# Fitting a nanobody to serine O-acetyltransferase

This site on serine O-acetyltransferase from *Alteripontixanthobacter maritimus* poses a mixed chemical problem. Across its loops and short strands, isoleucines and prolines lie beside aspartates, arginines and exposed backbone. A binder must cover the nonpolar patches without depriving the polar groups of partners. All structures and outcomes here are predictions from a structural model, plausible but untested.

Target sequence: MRLRSQLKSFDRIVWNWRDAAMRPRASNILSRAKRIIARRTWRHVQSFKGVFIPLSVQIETVPVFPHGLDGIFISGDAQIGKDCVIFHQVTIGKNTLPDSPTFGSPILGDSVYIGAGAKIIGRITIGNNVRIGANAVVTIDVPDNTTVVGLNEIKPQNRARDNRFVARGEDGWYAFDSSGKTRLPEVRQEMLDQASRR

Starting nanobody: QVQLQESGGGLVQAGGSLRLSCAVSGISVITASMYWYRQAPGKQRELVAIIARDGVTIYADSAKGRFTISRDNTKNTVYLQMDNLKPEDTAVYYCNALHLRSSYWGQGTQVTVSS

Residues are numbered sequentially along each chain, rather than by an antibody scheme. Initially, the nanobody's Ser33 and Arg53 engaged target Asp141, its Tyr35, Ile50 and Ile58 covered target Pro143, Ile154 and Ile140, and its CDR3 reached toward target Ile107, Thr125 and Asp144. Each step modified the parent, the best design up to that point. Replacements are always in the nanobody.

## 1. Tyr35→Asn and Ser103→Ala

This pair was predicted to be neutral, and the parent was kept. In CDR1, Asn35 still lay against target Pro143, suggesting that the aromatic ring was dispensable. In CDR3, Ala103 lacked the hydroxyl that had bonded to target Asp144. That bond and the one from Ser33 to target Asp141 disappeared at little net cost, while Ile58 gained contact with target Ile154.

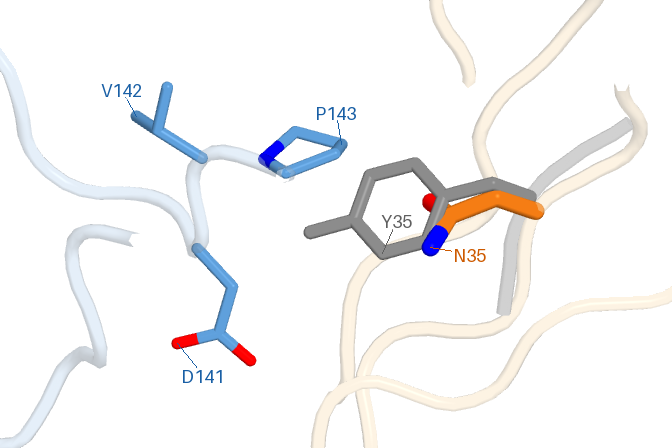
Tyr35→Asn beside target Asp141, Val142 and Pro143, with the old side chain gray, the new one orange and target residues blue. In every panel, a dashed line is a polar contact in that particular model; a bond that most other predictions lack is treated as absent in the text.

## 2. Ser33→Thr

The predicted effect was negative. Ser33 in CDR1 had rested against target Asp141 and hydrogen-bonded to it. Threonine keeps the hydroxyl and adds a methyl group, yet the variant could not be placed reliably on the target, leaving the cause unclear.

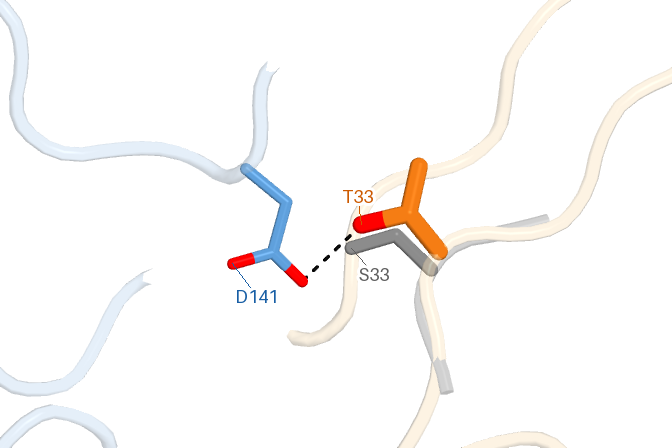
Ser33→Thr beside target Asp141.

## 3. Leu98→Ile

By the model, this variant was less likely to bind. Leu98 in CDR3 had lain against target Thr125, and its isomer gave no dependable binding mode. Since the two are similarly hydrophobic, shape may have mattered: isoleucine branches closer to the backbone.

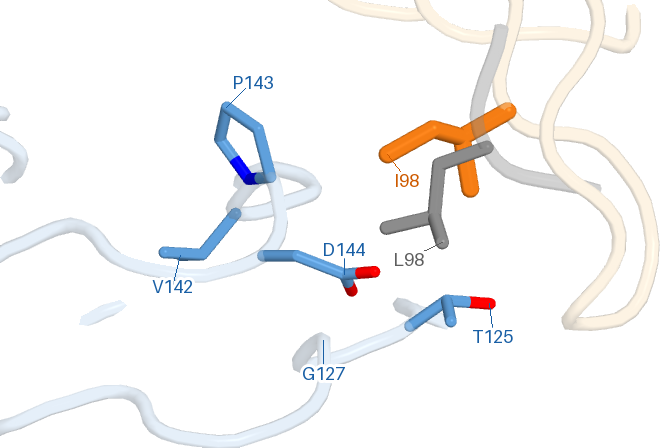
Leu98→Ile near target Thr125, Pro143 and Asp144.

## 4. Tyr35→Ser, Arg53→Thr, Leu98→Asn and Leu100→Trp

Together these were predicted to diminish binding, and no convincing complex emerged. Arg53 in CDR2 had formed a salt bridge with target Asp141 and bonded to the backbone of target Arg123, which short, neutral threonine could hardly reproduce. Nonpolar cover for target Pro143 and Thr125 was also reduced, and a bulky indole replaced Leu100, which had only grazed Thr125. The blame could not be apportioned.

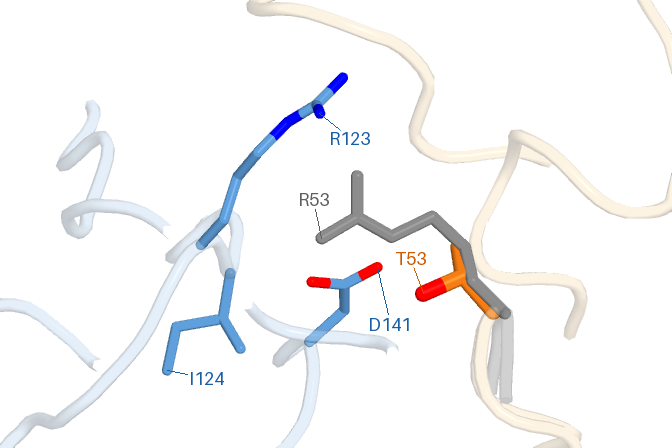
Arg53→Thr, with the variant laid onto the parent's pose, near target Arg123, Ile124 and Asp141.

## 5. Ser102→Asp and Ser103→Tyr

The modelled interface was about as good as before, so the parent stayed. CDR3 position 102 made no lasting contact with either side chain. Tyr103 kept serine's hydrogen bond to target Asp144, lay against that residue and bonded to its backbone too. Losses elsewhere, including the salt bridge from Arg101 to target Glu60, may have offset these gains.

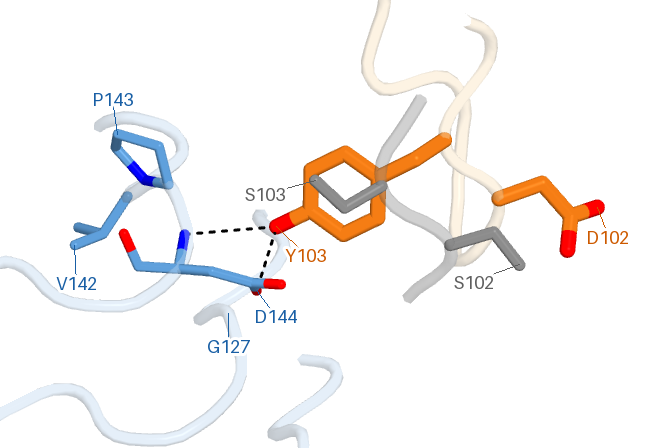
Ser103→Tyr and Ser102→Asp near target Pro143 and Asp144.

## 6. Tyr35→Leu, Ile50→Phe, Arg53→His and Arg101→Lys

This combination was predicted to be deleterious and left the binding mode uncertain. Ile50 in CDR2 had touched target Pro143 and Ile154, where a phenyl ring might be crowded, and Tyr35 had shared Pro143. Histidine, shorter and mostly uncharged, was a poor candidate for Arg53's salt bridge. Arg101 had paired with target Glu60 and Asp110 and contacted Ile107 and Leu108. No replacement could be singled out.

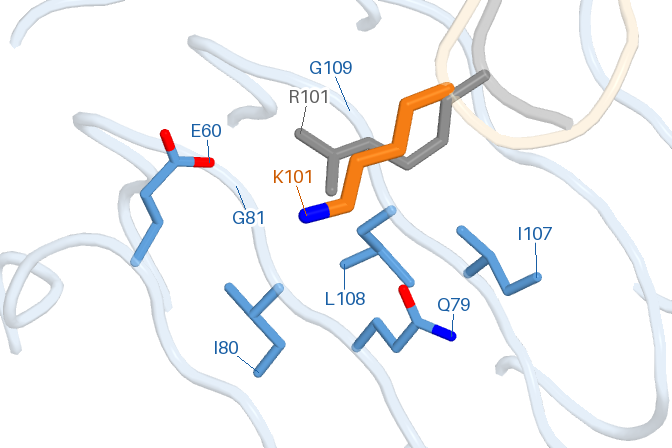
Arg101→Lys near target Glu60, Gln79, Ile107 and Leu108.

## 7. Ser33→Asn and Leu98→Ser

The model made this design less likely to bind and found no reliable placement for it. Asparagine would put its hydrogen-bonding group farther out than the hydroxyl that had met target Asp141, while serine would offer target Thr125 little nonpolar surface. Either could have contributed.

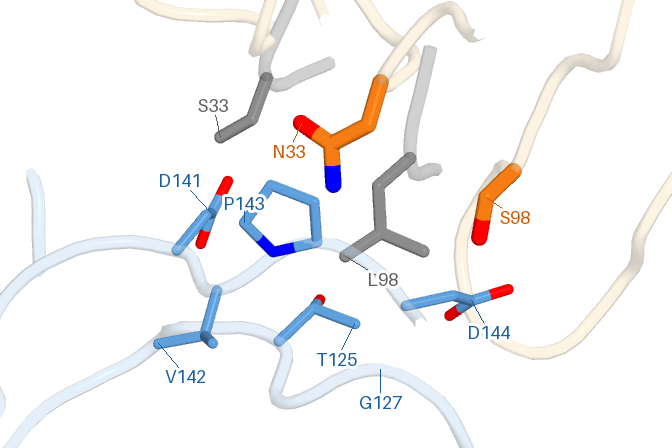
Leu98→Ser and Ser33→Asn near target Thr125 and Asp141.

## 8. Ser33→Tyr and Leu98→Tyr

The modelled interface deteriorated, and no trustworthy orientation remained. Serine and leucine had already been touching target Asp141 and Thr125, so there may have been too little room for one or both rings.

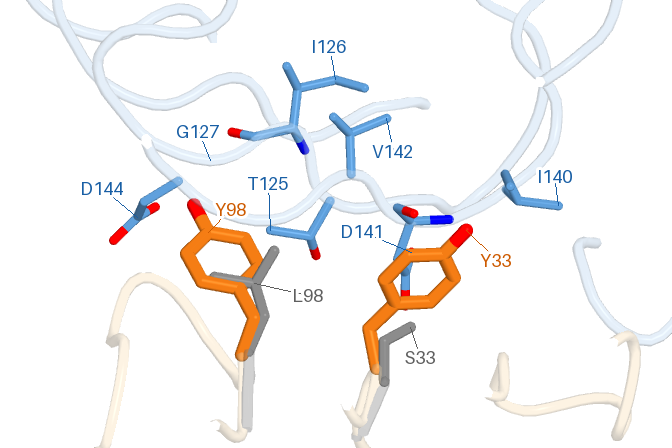
Leu98→Tyr and Ser33→Tyr, with the variant laid onto the parent's pose, near target Thr125, Ile140 and Asp141.

## 9. Arg53→Lys and Leu98→Thr

Here the predicted effect was negative, with no well-defined complex. Lysine retains the charge, but its amine may not bridge target Asp141 and the Arg123 backbone as a broad guanidinium can. Leu98→Thr confounded that comparison, since it resembled the β-branched replacement that had fared poorly alone in step 3.

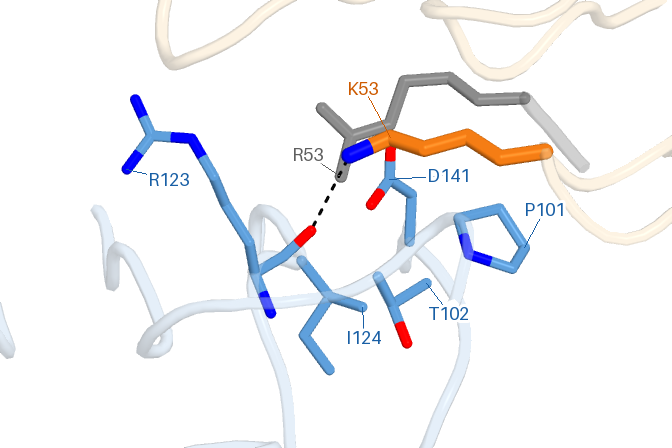
Arg53→Lys near target Pro101, Arg123 and Asp141.

## 10. Ser33→Thr, Val56→Ile, Ile58→Asn and Leu100→Glu

This set was predicted to be beneficial and became the parent. In CDR2, the longer Ile56 reached target Ile140, where valine had made no lasting contact. Asn58 gave up Ile140, lying instead against target Ile154 and bonding to the backbone of Asn152. In CDR3, Glu100 turned a marginal contact into a salt bridge with target Arg123. Framework Gln44 let go of target Asn158 and Arg159.

Thr33 kept serine's interactions with target Asp141, so its effect in step 2 apparently depended on context. The new packing and charge pairing plausibly helped, although no replacement was isolated.

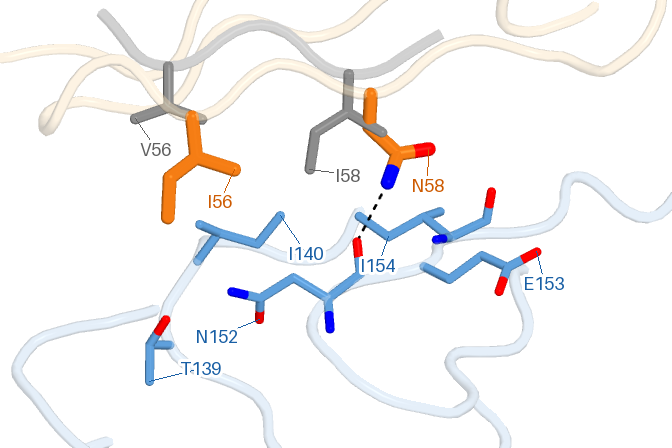
Ile58→Asn and Val56→Ile near target Ile140, Asn152 and Ile154.

## 11. Arg101→Lys

The replacement was predicted to diminish binding. In this parent, Arg101 no longer held its salt bridges and simply lay against target Ile107. Lysine seemed capable of the same, yet the variant had no secure placement, a result the contacts did not explain.

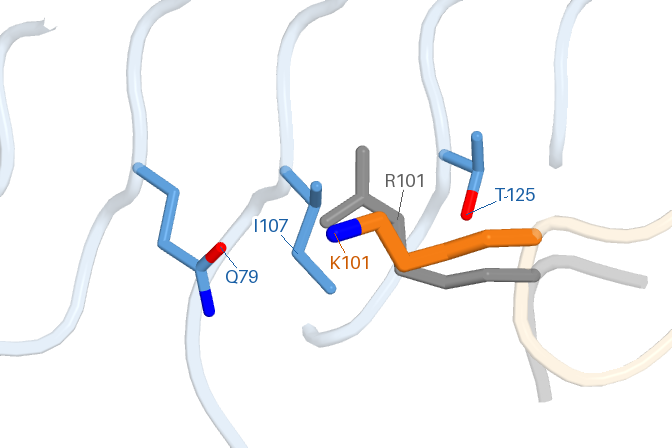
Arg101→Lys near target Gln79, Ile107 and Thr125.

## 12. Thr33→Val and Asn58→His

This pair was predicted to be strongly deleterious, and no credible complex formed. Valine matches threonine's shape but lacks the hydroxyl that had bonded to target Asp141. Histidine substituted a larger ring for the amide fitted against target Ile154 and the Asn152 backbone. Either hydrogen bond may have been important.

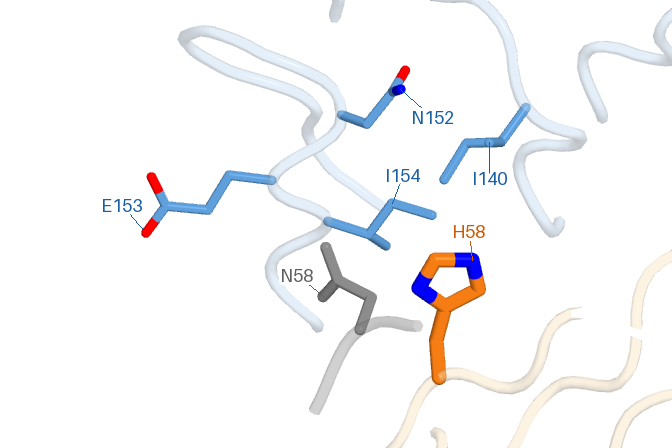
Asn58→His near target Ile140, Asn152 and Ile154.

## 13. Ala52→Ser

The modelled interface improved, and Ser52 was carried forward. This CDR2 position touched target Ile140 both before and after, and the hydroxyl found no new partner on the target. The gain belonged to this replacement alone, but the contacts did not reveal why.

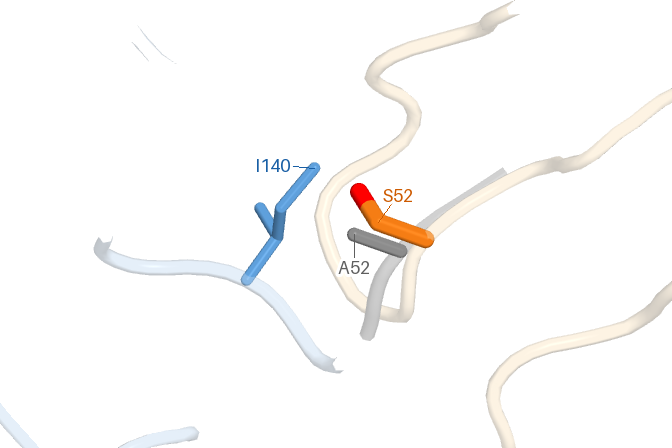
Ala52→Ser beside target Ile140.

## 14. Asn58→Lys and Tyr59→Asn

By the model, this variant was far less likely to bind, and its position on the target was unresolved. Asn58 had by then been bonding to the backbone of both target Asn152 and Ile154, a fit that long, flexible lysine would struggle to copy. Its CDR2 neighbour Tyr59 had only brushed target Pro156, though its loss could also have mattered.

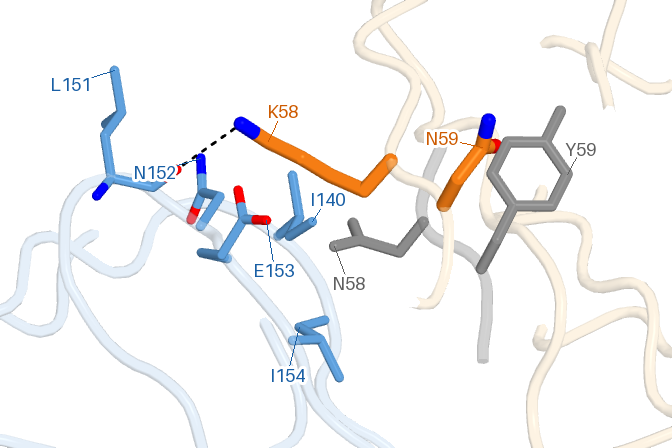
Asn58→Lys and Tyr59→Asn near target Asn152, Glu153 and Ile154.

## 15. Tyr35→Val and Ser103→Arg

These replacements were predicted to boost binding, and both were retained. Val35 largely withdrew from target Pro143. Ser103 had ceased to make steady contact, whereas Arg103 had the length and charge for a salt bridge with target Asp144. Glu100 also gained a backbone hydrogen bond to target Thr125. The salt bridge was an attractive explanation, but was not tested separately.

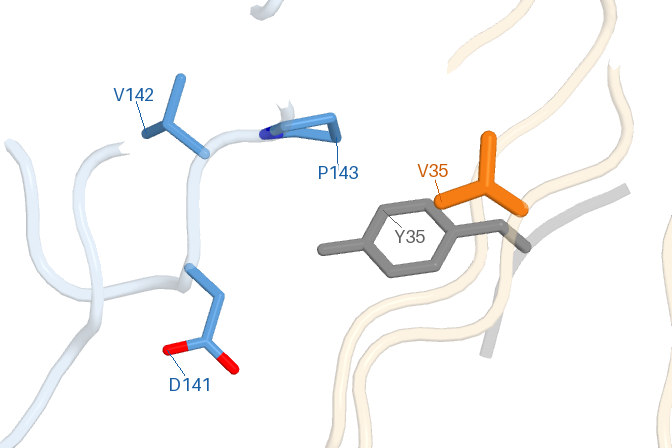
Tyr35→Val beside target Asp141, Val142 and Pro143.

## 16. His99→Lys and Arg101→Lys

The predicted effect was positive, making this the parent. CDR3 position 99 had no steady target contact before or after. Lys101 preserved arginine's packing on target Ile107 and a hydrogen bond to Gln79 that it had acquired, while Glu100 newly touched Ile107. Given step 11, lysine's success probably depended on its surroundings, perhaps including Lys99.

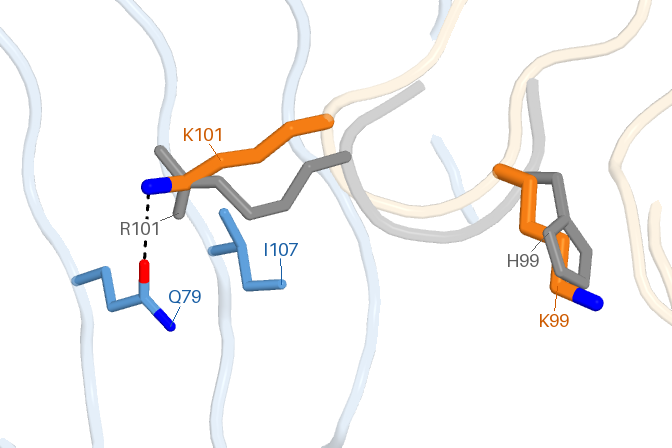
Arg101→Lys and His99→Lys near target Gln79 and Ile107.

## 17. Asn58→Tyr and Arg103→His

The modelled interface deteriorated sharply. Tyr58 touched target Ile140 as well as Ile154 and traded the backbone bond at Ile154 for one at Asn152. Meanwhile Ser52 and Ile56 lost Ile140, perhaps displaced by the ring. His103 lay against target Asp144 with a hydrogen bond in place of the salt bridge. New framework contacts with target Asn158 did not compensate.

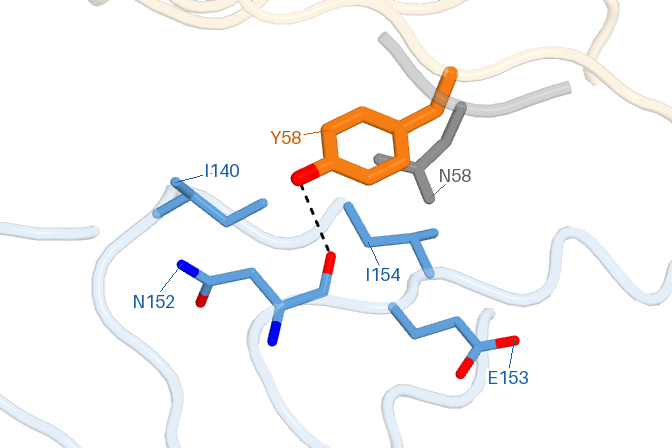
Asn58→Tyr near target Ile140, Asn152 and Ile154.

## The resulting design

The best design came from step 16, with a confidently modelled interface and far better predicted binding than the start. It carried Thr33, Val35, Ser52, Ile56, Asn58, Lys99, Glu100, Lys101 and Arg103.

Final nanobody: QVQLQESGGGLVQAGGSLRLSCAVSGISVITATMVWYRQAPGKQRELVAIISRDGITNYADSAKGRFTISRDNTKNTVYLQMDNLKPEDTAVYYCNALKEKSRYWGQGTQVTVSS

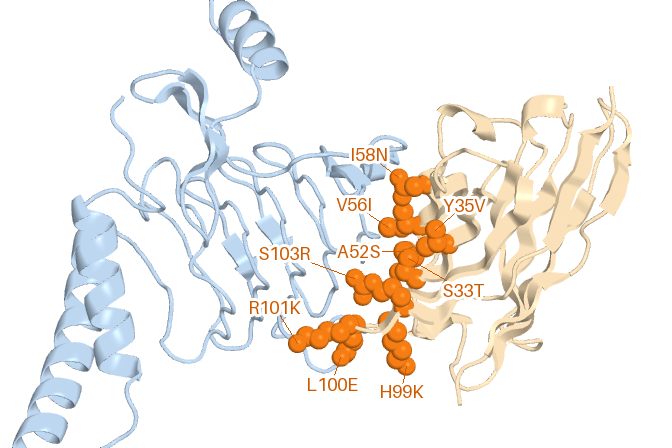
The whole final complex, with the target pale blue, the nanobody pale orange and side chains that differ from the start as orange spheres.

## What this target wants

The predictions favor complementary charges: Arg53 for target Asp141, Glu100 for target Arg123 and Arg103 for target Asp144, with a small hydroxyl-bearing residue at position 33 also serving Asp141. They favor compact packing by Leu47, Ile50, Ser52 and Ile56 over target Pro143, Pro156, Ile154 and Ile140, and an amide at position 58 to meet the target's backbone. Position 101 suits a long, basic side chain beside target Ile107 and Gln79, with the choice depending on context. Position 35 needs no ring.

The predictions discourage replacing Arg53 or Leu98, removing the hydroxyl at position 33, and putting large side chains at 33 or 58. Most of that evidence came from combined replacements, and even conservative changes fared differently from one design to another.